# Substitutions in a minibinder against a CheW-like domain

The target is a CheW-like domain-containing protein from Gemmatimonadota.

Target sequence: MKGYLLVRSEGKSYGLPVGRVLEVGDATEVLSIPRKLPAVRGLTPLRGRLVPLIHLGAFLSGRPAPAVEGVLTVVLVELAGKQVAFEVDDADAVVREEPLPVPRGQTLPWAAGVAERESGLVPILDLDALGDRI

Starting binder sequence: GRPVSASYQARGVPENYASEAGRRRYVALLKRFIRRARPIVGAENVRELEAFVRFLEQQTLERLADEAFQDEVHRRLDALLDRIIEASRRRQ

All structures and effects on binding described here are computed predictions, not measurements.

## Round 1: lysine in place of Arg36, phenylalanine in place of Ile84

Binder Arg36, on helix 1, forms a salt bridge with target Glu29 and rests against target Leu31. Binder Ile84, on helix 4, grazes target Leu50. Our model estimates that these substitutions diminish binding.

Phe84 reaches target Leu43 and Leu50, while Lys36 keeps the leucine contact but loses the salt bridge. Positive charge alone may not replace arginine's longer reach. Substitutions are kept only when they help, so the starting design remains the parent sequence.

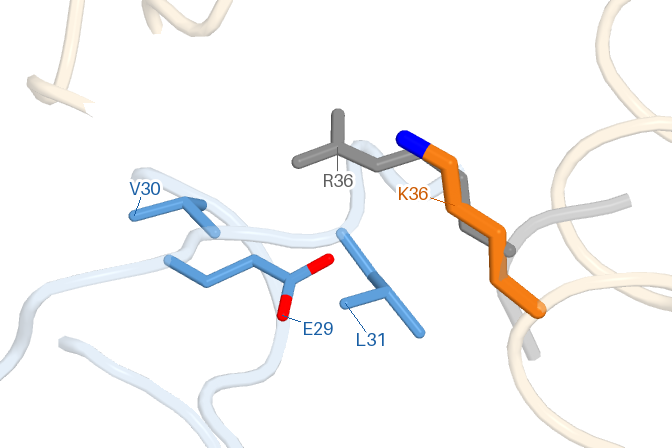
Lysine (orange) in place of binder Arg36 (gray), with target Glu29, Val30 and Leu31 (blue). Dashes in these pictures mark polar contacts in a single prediction; the text goes by what most predictions agree on, which may be fewer bonds.

## Round 2: isoleucine in place of Leu29, tryptophan in place of Arg36

Binder Leu29 lies across target Ser32, Ile33 and Pro34, and Arg36 pairs with target Glu29. If these substitutions are engineered into the binder, the target is predicted to find it a looser partner.

No reliable bound structure emerges. Tryptophan cannot form the salt bridge, and β-branched isoleucine may fit the helix less well.

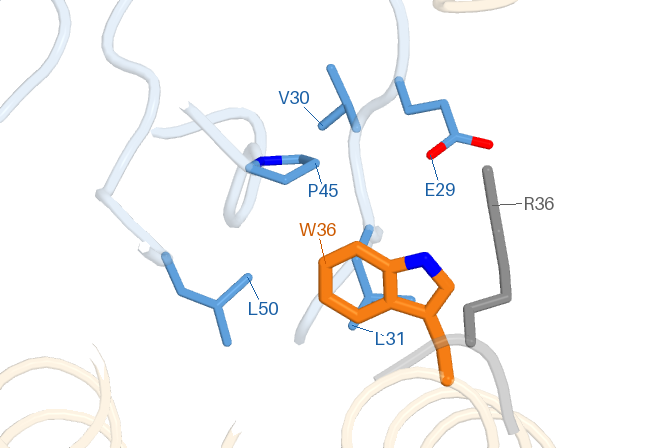
Tryptophan in place of binder Arg36, with target Glu29, Leu31, Pro45 and Leu50.

## Round 3: phenylalanine in place of Arg36, leucine in place of Ser88

Arg36 holds target Glu29, while binder Ser88 touches target Arg49 and hydrogen-bonds to the backbone of target Leu50. In this variant, predicted recognition of the target is poorer than in the parent sequence.

The binder shifts, setting Phe36 against target Leu31 and Pro45, and Leu88 against target Leu50. These nonpolar contacts apparently do not repay the lost salt bridge and hydrogen bond.

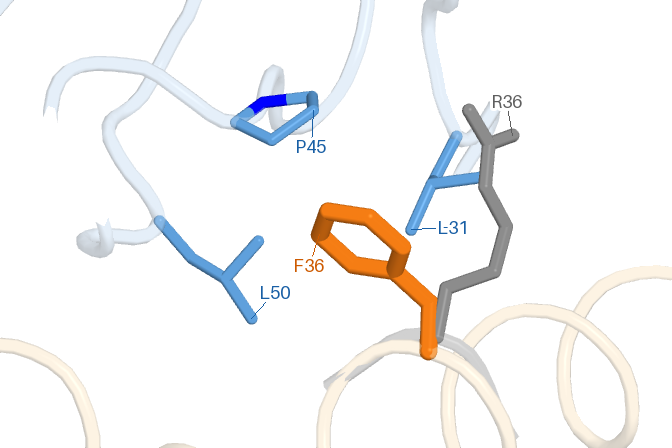
Phenylalanine in place of binder Arg36, with target Leu31, Pro45 and Leu50, the parent overlaid on the new pose.

## Round 4: serine in place of Leu30, leucine in place of Ala37

Binder Leu30 sits against target Pro34, and Ala37 just reaches target Leu31. Our model estimates that the pair weakens binding.

The variant cannot be placed with confidence. Serine may leave the proline less covered, or leucine may crowd a space that suits alanine.

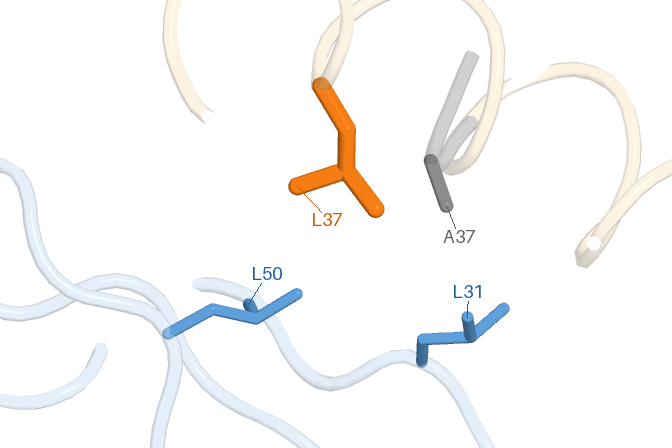
Leucine in place of binder Ala37, with target Leu31 and Leu50.

## Round 5: phenylalanine in place of Leu30, valine in place of Ile40

Leu30 meets target Pro34, and binder Ile40 meets target Leu50. With these substitutions, the target is expected to find the binder a far looser partner.

The bound geometry is uncertain. Both new residues are nonpolar, which suggests that size and shape matter at one or both positions.

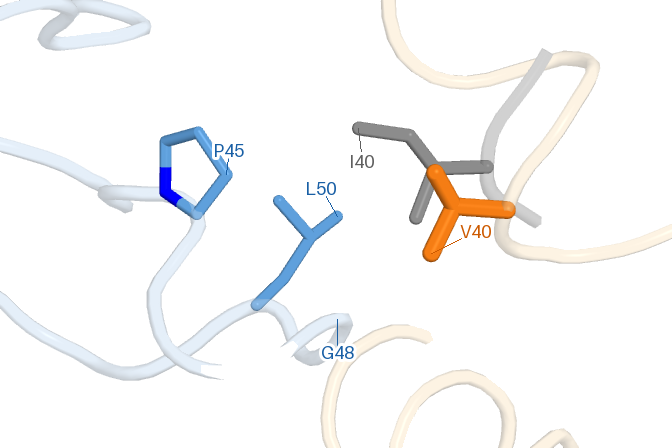
Valine in place of binder Ile40, with target Pro45, Gly48 and Leu50.

## Round 6: leucine in place of Phe33, glutamate in place of Arg36

Binder Phe33 covers target Leu31, Ile33 and Leu43, one helical turn from Arg36 and its salt bridge. Predicted recognition in this variant falls below that of the parent sequence.

There is no dependable pose to inspect. Leucine probably fills the hydrophobic patch less fully, and glutamate may repel target Glu29.

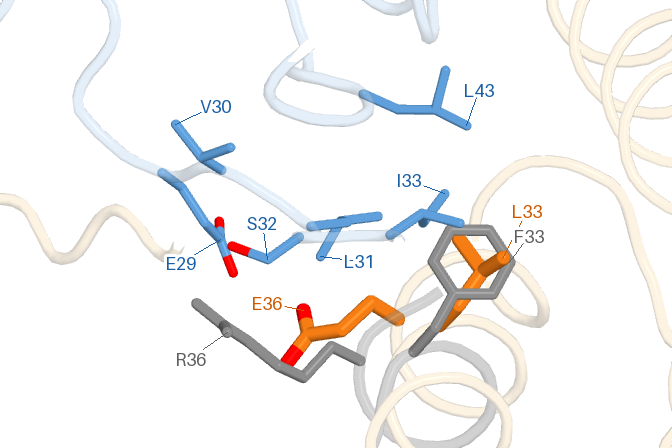
Leucine in place of binder Phe33 and glutamate in place of Arg36, with target Glu29, Leu31, Ile33 and Leu43.

## Round 7: leucine in place of Tyr8, tryptophan in place of Ser88

Tyr8, on the binder's first strand, has no consistent target contact, whereas Ser88 bonds to the backbone of target Leu50. Our model estimates that the pair sharply diminishes binding.

No convincing complex is predicted. Tryptophan removes the serine hydroxyl and may be too bulky here, though losing the tyrosine could also contribute.

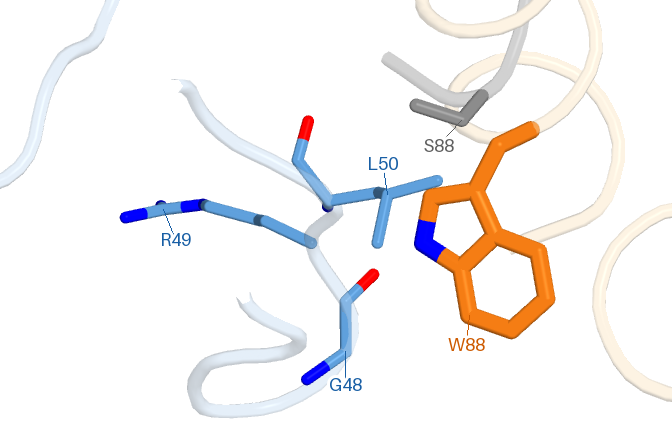
Tryptophan in place of binder Ser88, with target Gly48, Arg49 and Leu50.

## Round 8: asparagine in place of Pro3, histidine in place of Gln9

Binder Pro3 touches target Glu69, and Gln9 touches target Arg41. If both substitutions are made, the target is predicted to find the binder an essentially unchanged partner.

The pose moves, and neither new residue holds a lasting contact, so the original contacts appear dispensable. The parent sequence stays.

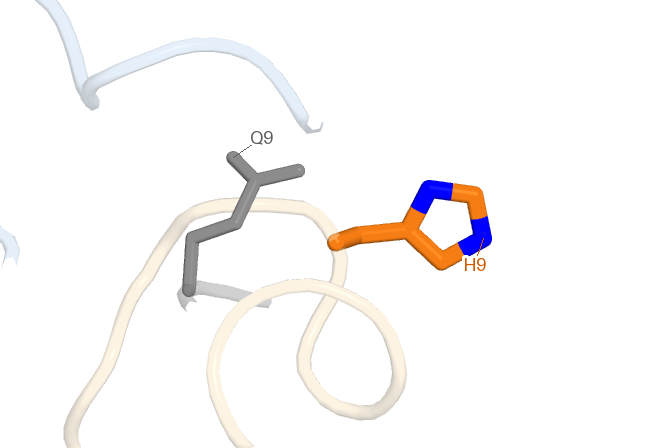
Histidine in place of binder Gln9, the parent overlaid on the new pose, with no target residue near enough to draw.

## Round 9: leucine in place of Arg36, glutamine in place of Asp78

Binder Arg36 and Asp78 form salt bridges with target Glu29 and Arg35, respectively. In this variant, modelled recognition is poorer than in the parent sequence.

Its placement is unresolved, but neutralizing a charge pair on each contacting helix is a plausible cause.

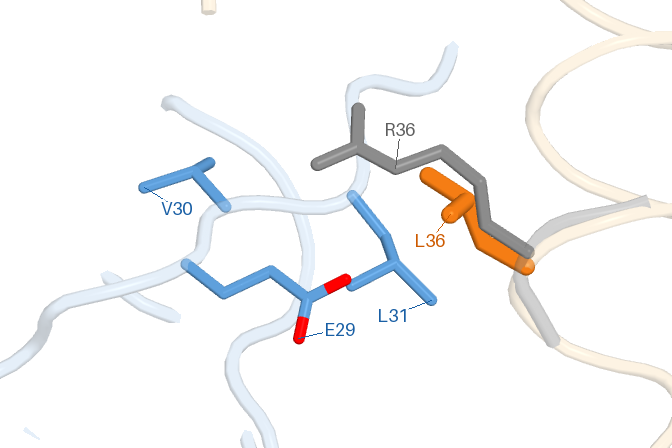
Leucine in place of binder Arg36, overlaid on the parent's pose, with target Glu29, Val30 and Leu31.

## Round 10: tyrosine in place of Leu29, methionine in place of Leu77

Binder Leu29 and Leu77 meet target Pro34 from different helices, and Leu29 also contacts target Ser32 and Ile33. Our model estimates that these substitutions greatly reduce binding.

The new contacts cannot be read reliably. The space around the proline may be too snug for a tyrosine ring, or poorly filled by flexible methionine.

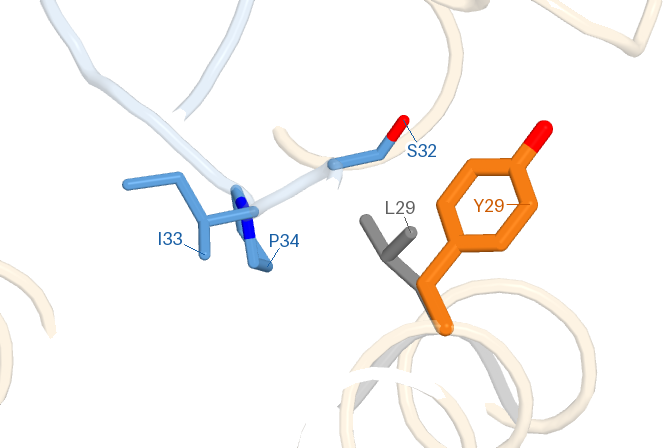
Tyrosine in place of binder Leu29, overlaid on the parent's pose, with target Ser32, Ile33 and Pro34.

## Round 11: asparagine in place of Pro3, glutamate in place of Gln9

Pro3 and Gln9 lie against target Glu69 and Arg41, respectively. With this pair built in, the target is expected to hold the binder about as tightly as before.

Both contacts disappear, and glutamate forms no stable bridge to the arginine. As in round 8, these contacts seem to contribute little, and neither substitution is kept.

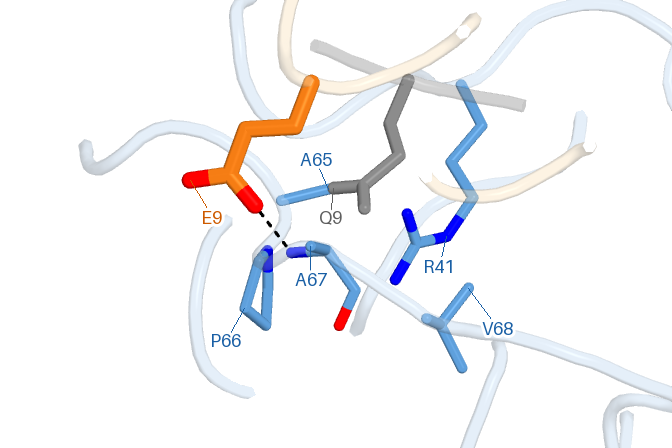
Glutamate in place of binder Gln9, with target Arg41 and Ala65 through Val68.

## Round 12: alanine in place of Leu29, tyrosine in place of Phe33

Leu29 spans target Ser32 through Pro34, and Phe33 sits on target Leu31, Ile33 and Leu43. Predicted recognition in this variant is far poorer than in the parent sequence.

No trustworthy pose results. Alanine removes most of leucine's surface, and tyrosine may push a hydroxyl among nonpolar side chains that cannot hydrogen-bond to it.

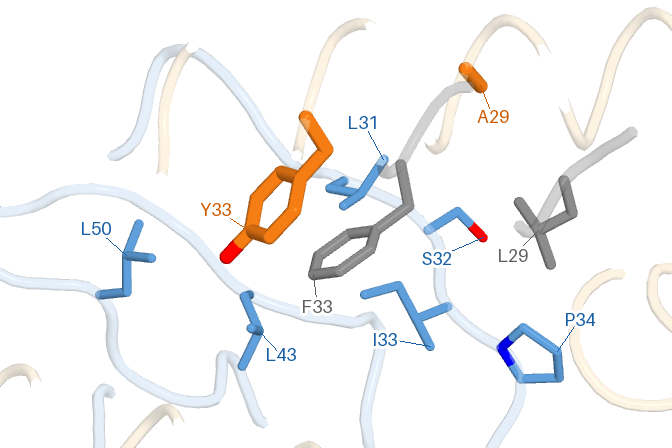
Alanine in place of binder Leu29 and tyrosine in place of Phe33, with target Leu31 through Pro34, Leu43 and Leu50.

## Round 13: phenylalanine in place of Gln9, isoleucine in place of Arg36

Gln9 contacts target Arg41, and Arg36 contacts target Glu29 and Leu31. Our model estimates that the pair lowers affinity.

In a shifted pose, Phe9 lies along target Ile33 through Arg35 and makes a backbone hydrogen bond with target Lys36. Ile36 still touches the arginine's partners, while binder Arg32 takes over the salt bridge. However, binder Leu29 and Leu30 both leave target Pro34, which may outweigh the gains.

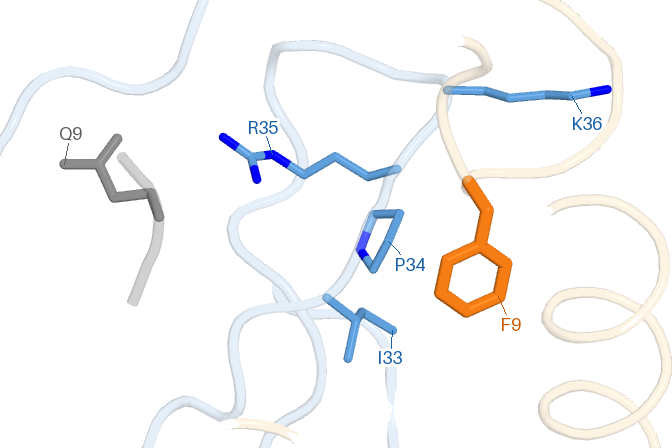
Phenylalanine in place of binder Gln9, with target Ile33 through Lys36, the parent overlaid on the new pose.

## Round 14: valine in place of Ala10, leucine in place of Ile84

Binder Ala10, on the strand, has no regular target partner, and Ile84 skims target Leu50. If these substitutions are engineered in, the target is predicted to find the binder a far tighter partner. Both enter the parent sequence.

Val10 only brushes target Ile33, and Leu84 remains at the edge of target Leu50. The binder shifts, moving His74 from target Lys36 to Arg35. These light contacts do not explain so large a gain. Either substitution might help seat the binder as a whole.

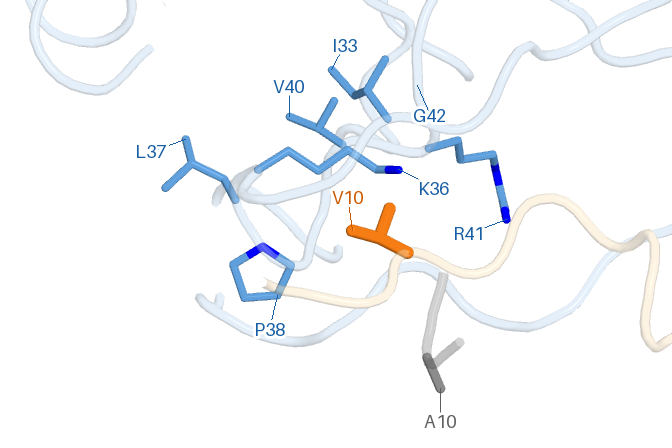
Valine in place of binder Ala10, with target Ile33, Pro38, Val40 and Arg41, the earlier binder overlaid on the new pose.

## Round 15: leucine in place of Ser7, asparagine in place of Arg11

Neither binder Ser7, on the strand, nor Arg11, in the following loop, consistently touches the target. In this variant, predicted recognition is improved over the parent sequence, and both substitutions are carried forward.

Leu7 makes no steady contact, and Asn11 only grazes target Ser32 and Arg41. The benefit is probably indirect: as the pose adjusts, binder Tyr8 meets target Pro34, while Gln9 touches target Pro38 and forms a backbone hydrogen bond with target Arg35. Binder His74 loses its contact with that arginine.

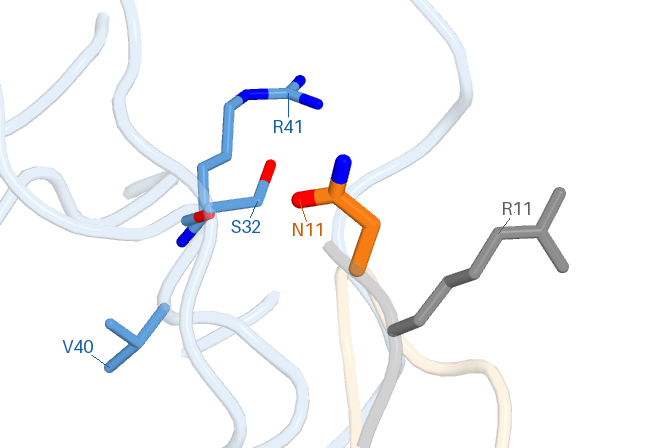
Asparagine in place of binder Arg11, with target Ser32, Val40 and Arg41, the earlier binder overlaid on the new pose.

## Round 16: proline in place of Ala43, glutamate in place of His74

Binder Ala43, on helix 2, has no stable target contact, and His74 rests on target Lys36. Our model estimates that the pair boosts binding, so both join the parent sequence.

Glu74 forms a salt bridge with target Arg35 and hydrogen-bonds to the backbone of target Lys36 while still lying against it. Binder Leu77 moves from target Pro34 to Arg35. An acid suits this basic loop and likely explains the gain, although Pro43, which stays off the interface, could contribute through the fold.

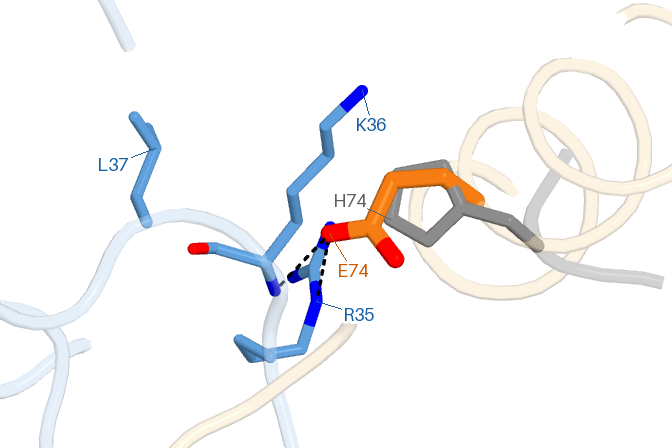
Glutamate in place of binder His74, with target Arg35, Lys36 and Leu37.

## Round 17: valine in place of Phe33, glutamine in place of Arg36

Phe33 still covers target Leu31, Ile33 and Leu43, and Arg36 still pairs with target Glu29. With these substitutions, the target is expected to find the binder a looser partner.

Val33 falls short of target Leu43, and Gln36 trades the salt bridge for a hydrogen bond to the backbone of target Val30. As the binder shifts, Glu74 switches its bridge from target Arg35 to Lys36 and loses its backbone bond. A weaker fit on helix 1 may thus disturb helix 4.

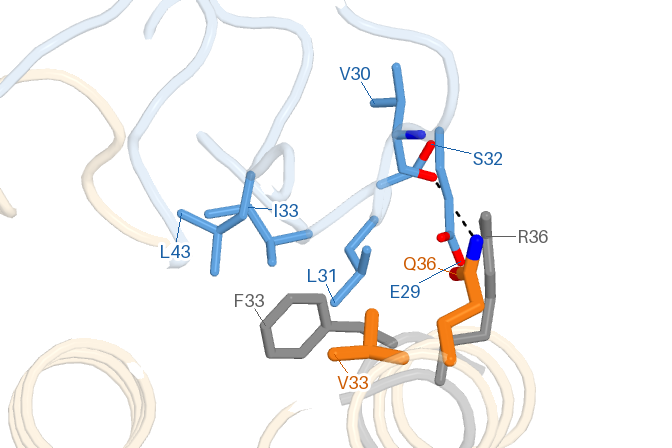
Valine in place of binder Phe33 and glutamine in place of Arg36, with target Glu29 through Ile33 and Leu43.

## Round 18: glutamate in place of Leu30, histidine in place of Arg36

Leu30 lies on target Pro34, and Arg36 engages target Glu29 and Leu31. In this variant, predicted recognition is much poorer than in the parent sequence.

Glu30 scarcely reaches target Ile33 and Pro34, and His36 retains only target Leu31. The pose shifts, taking binder Tyr8 off target Pro34 and Arg35, and Gln9 off target Pro38. A charge beside the nonpolar proline probably compounds the lost salt bridge.

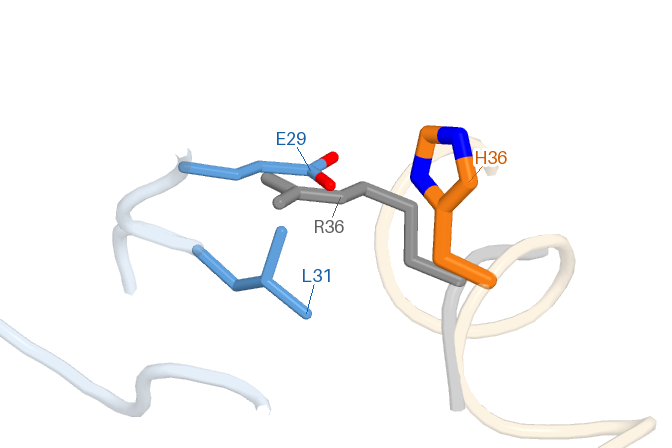
Histidine in place of binder Arg36, with target Glu29 and Leu31, the parent overlaid on the new pose.

## The combined substitutions

The best design carries Leu7, Val10, Asn11, Pro43, Glu74 and Leu84, from rounds 14 to 16. It is predicted to bind far better than the starting design, and its interface is modelled with confidence.

Final binder sequence: GRPVSALYQVNGVPENYASEAGRRRYVALLKRFIRRARPIVGPENVRELEAFVRFLEQQTLERLADEAFQDEVERRLDALLDRLIEASRRRQ

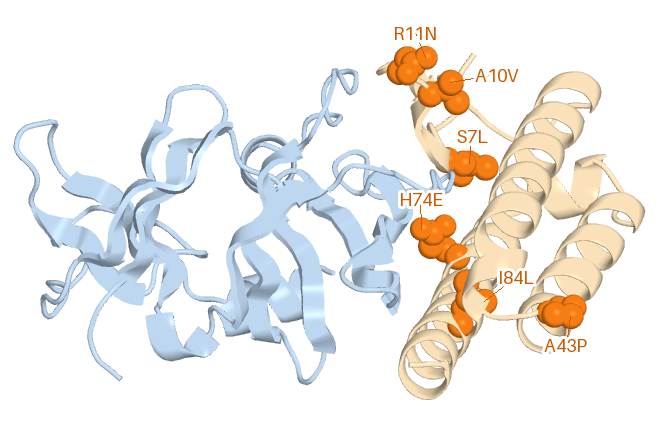
The final complex, with the target pale blue, the binder pale orange and the substituted side chains as orange spheres.

## What this target wants from a binder

The predictions favor a closely fitted nonpolar center. Binder Phe33 covers target Leu31, Ile33 and Leu43, while Tyr8, Tyr26, Leu29 and Leu30 surround target Pro34. Binder Leu81 meets target Ile33, and Ile40, Leu84 and Ile85 gather around target Leu50.

Around that center, they favor complementary polar groups: arginine at binder position 36 for target Glu29, acids at 74 and 78 for target Arg35, and a small hydrogen-bonding residue at 88 for the backbone of target Leu50. Binder Asp71 and Asp82 also pair with target Lys36 and Lys82, respectively, though no round varies them.

The predictions argue against replacing binder Leu29, Leu30, Phe33 or Arg36, even with similar residues, and against bulk at 88. Every round changes two residues, so these preferences are inferred rather than isolated. The predicted gains come from keeping that core intact, adjusting lightly engaged positions around the strand and on helix 4, and offering an acid to the target's basic loop.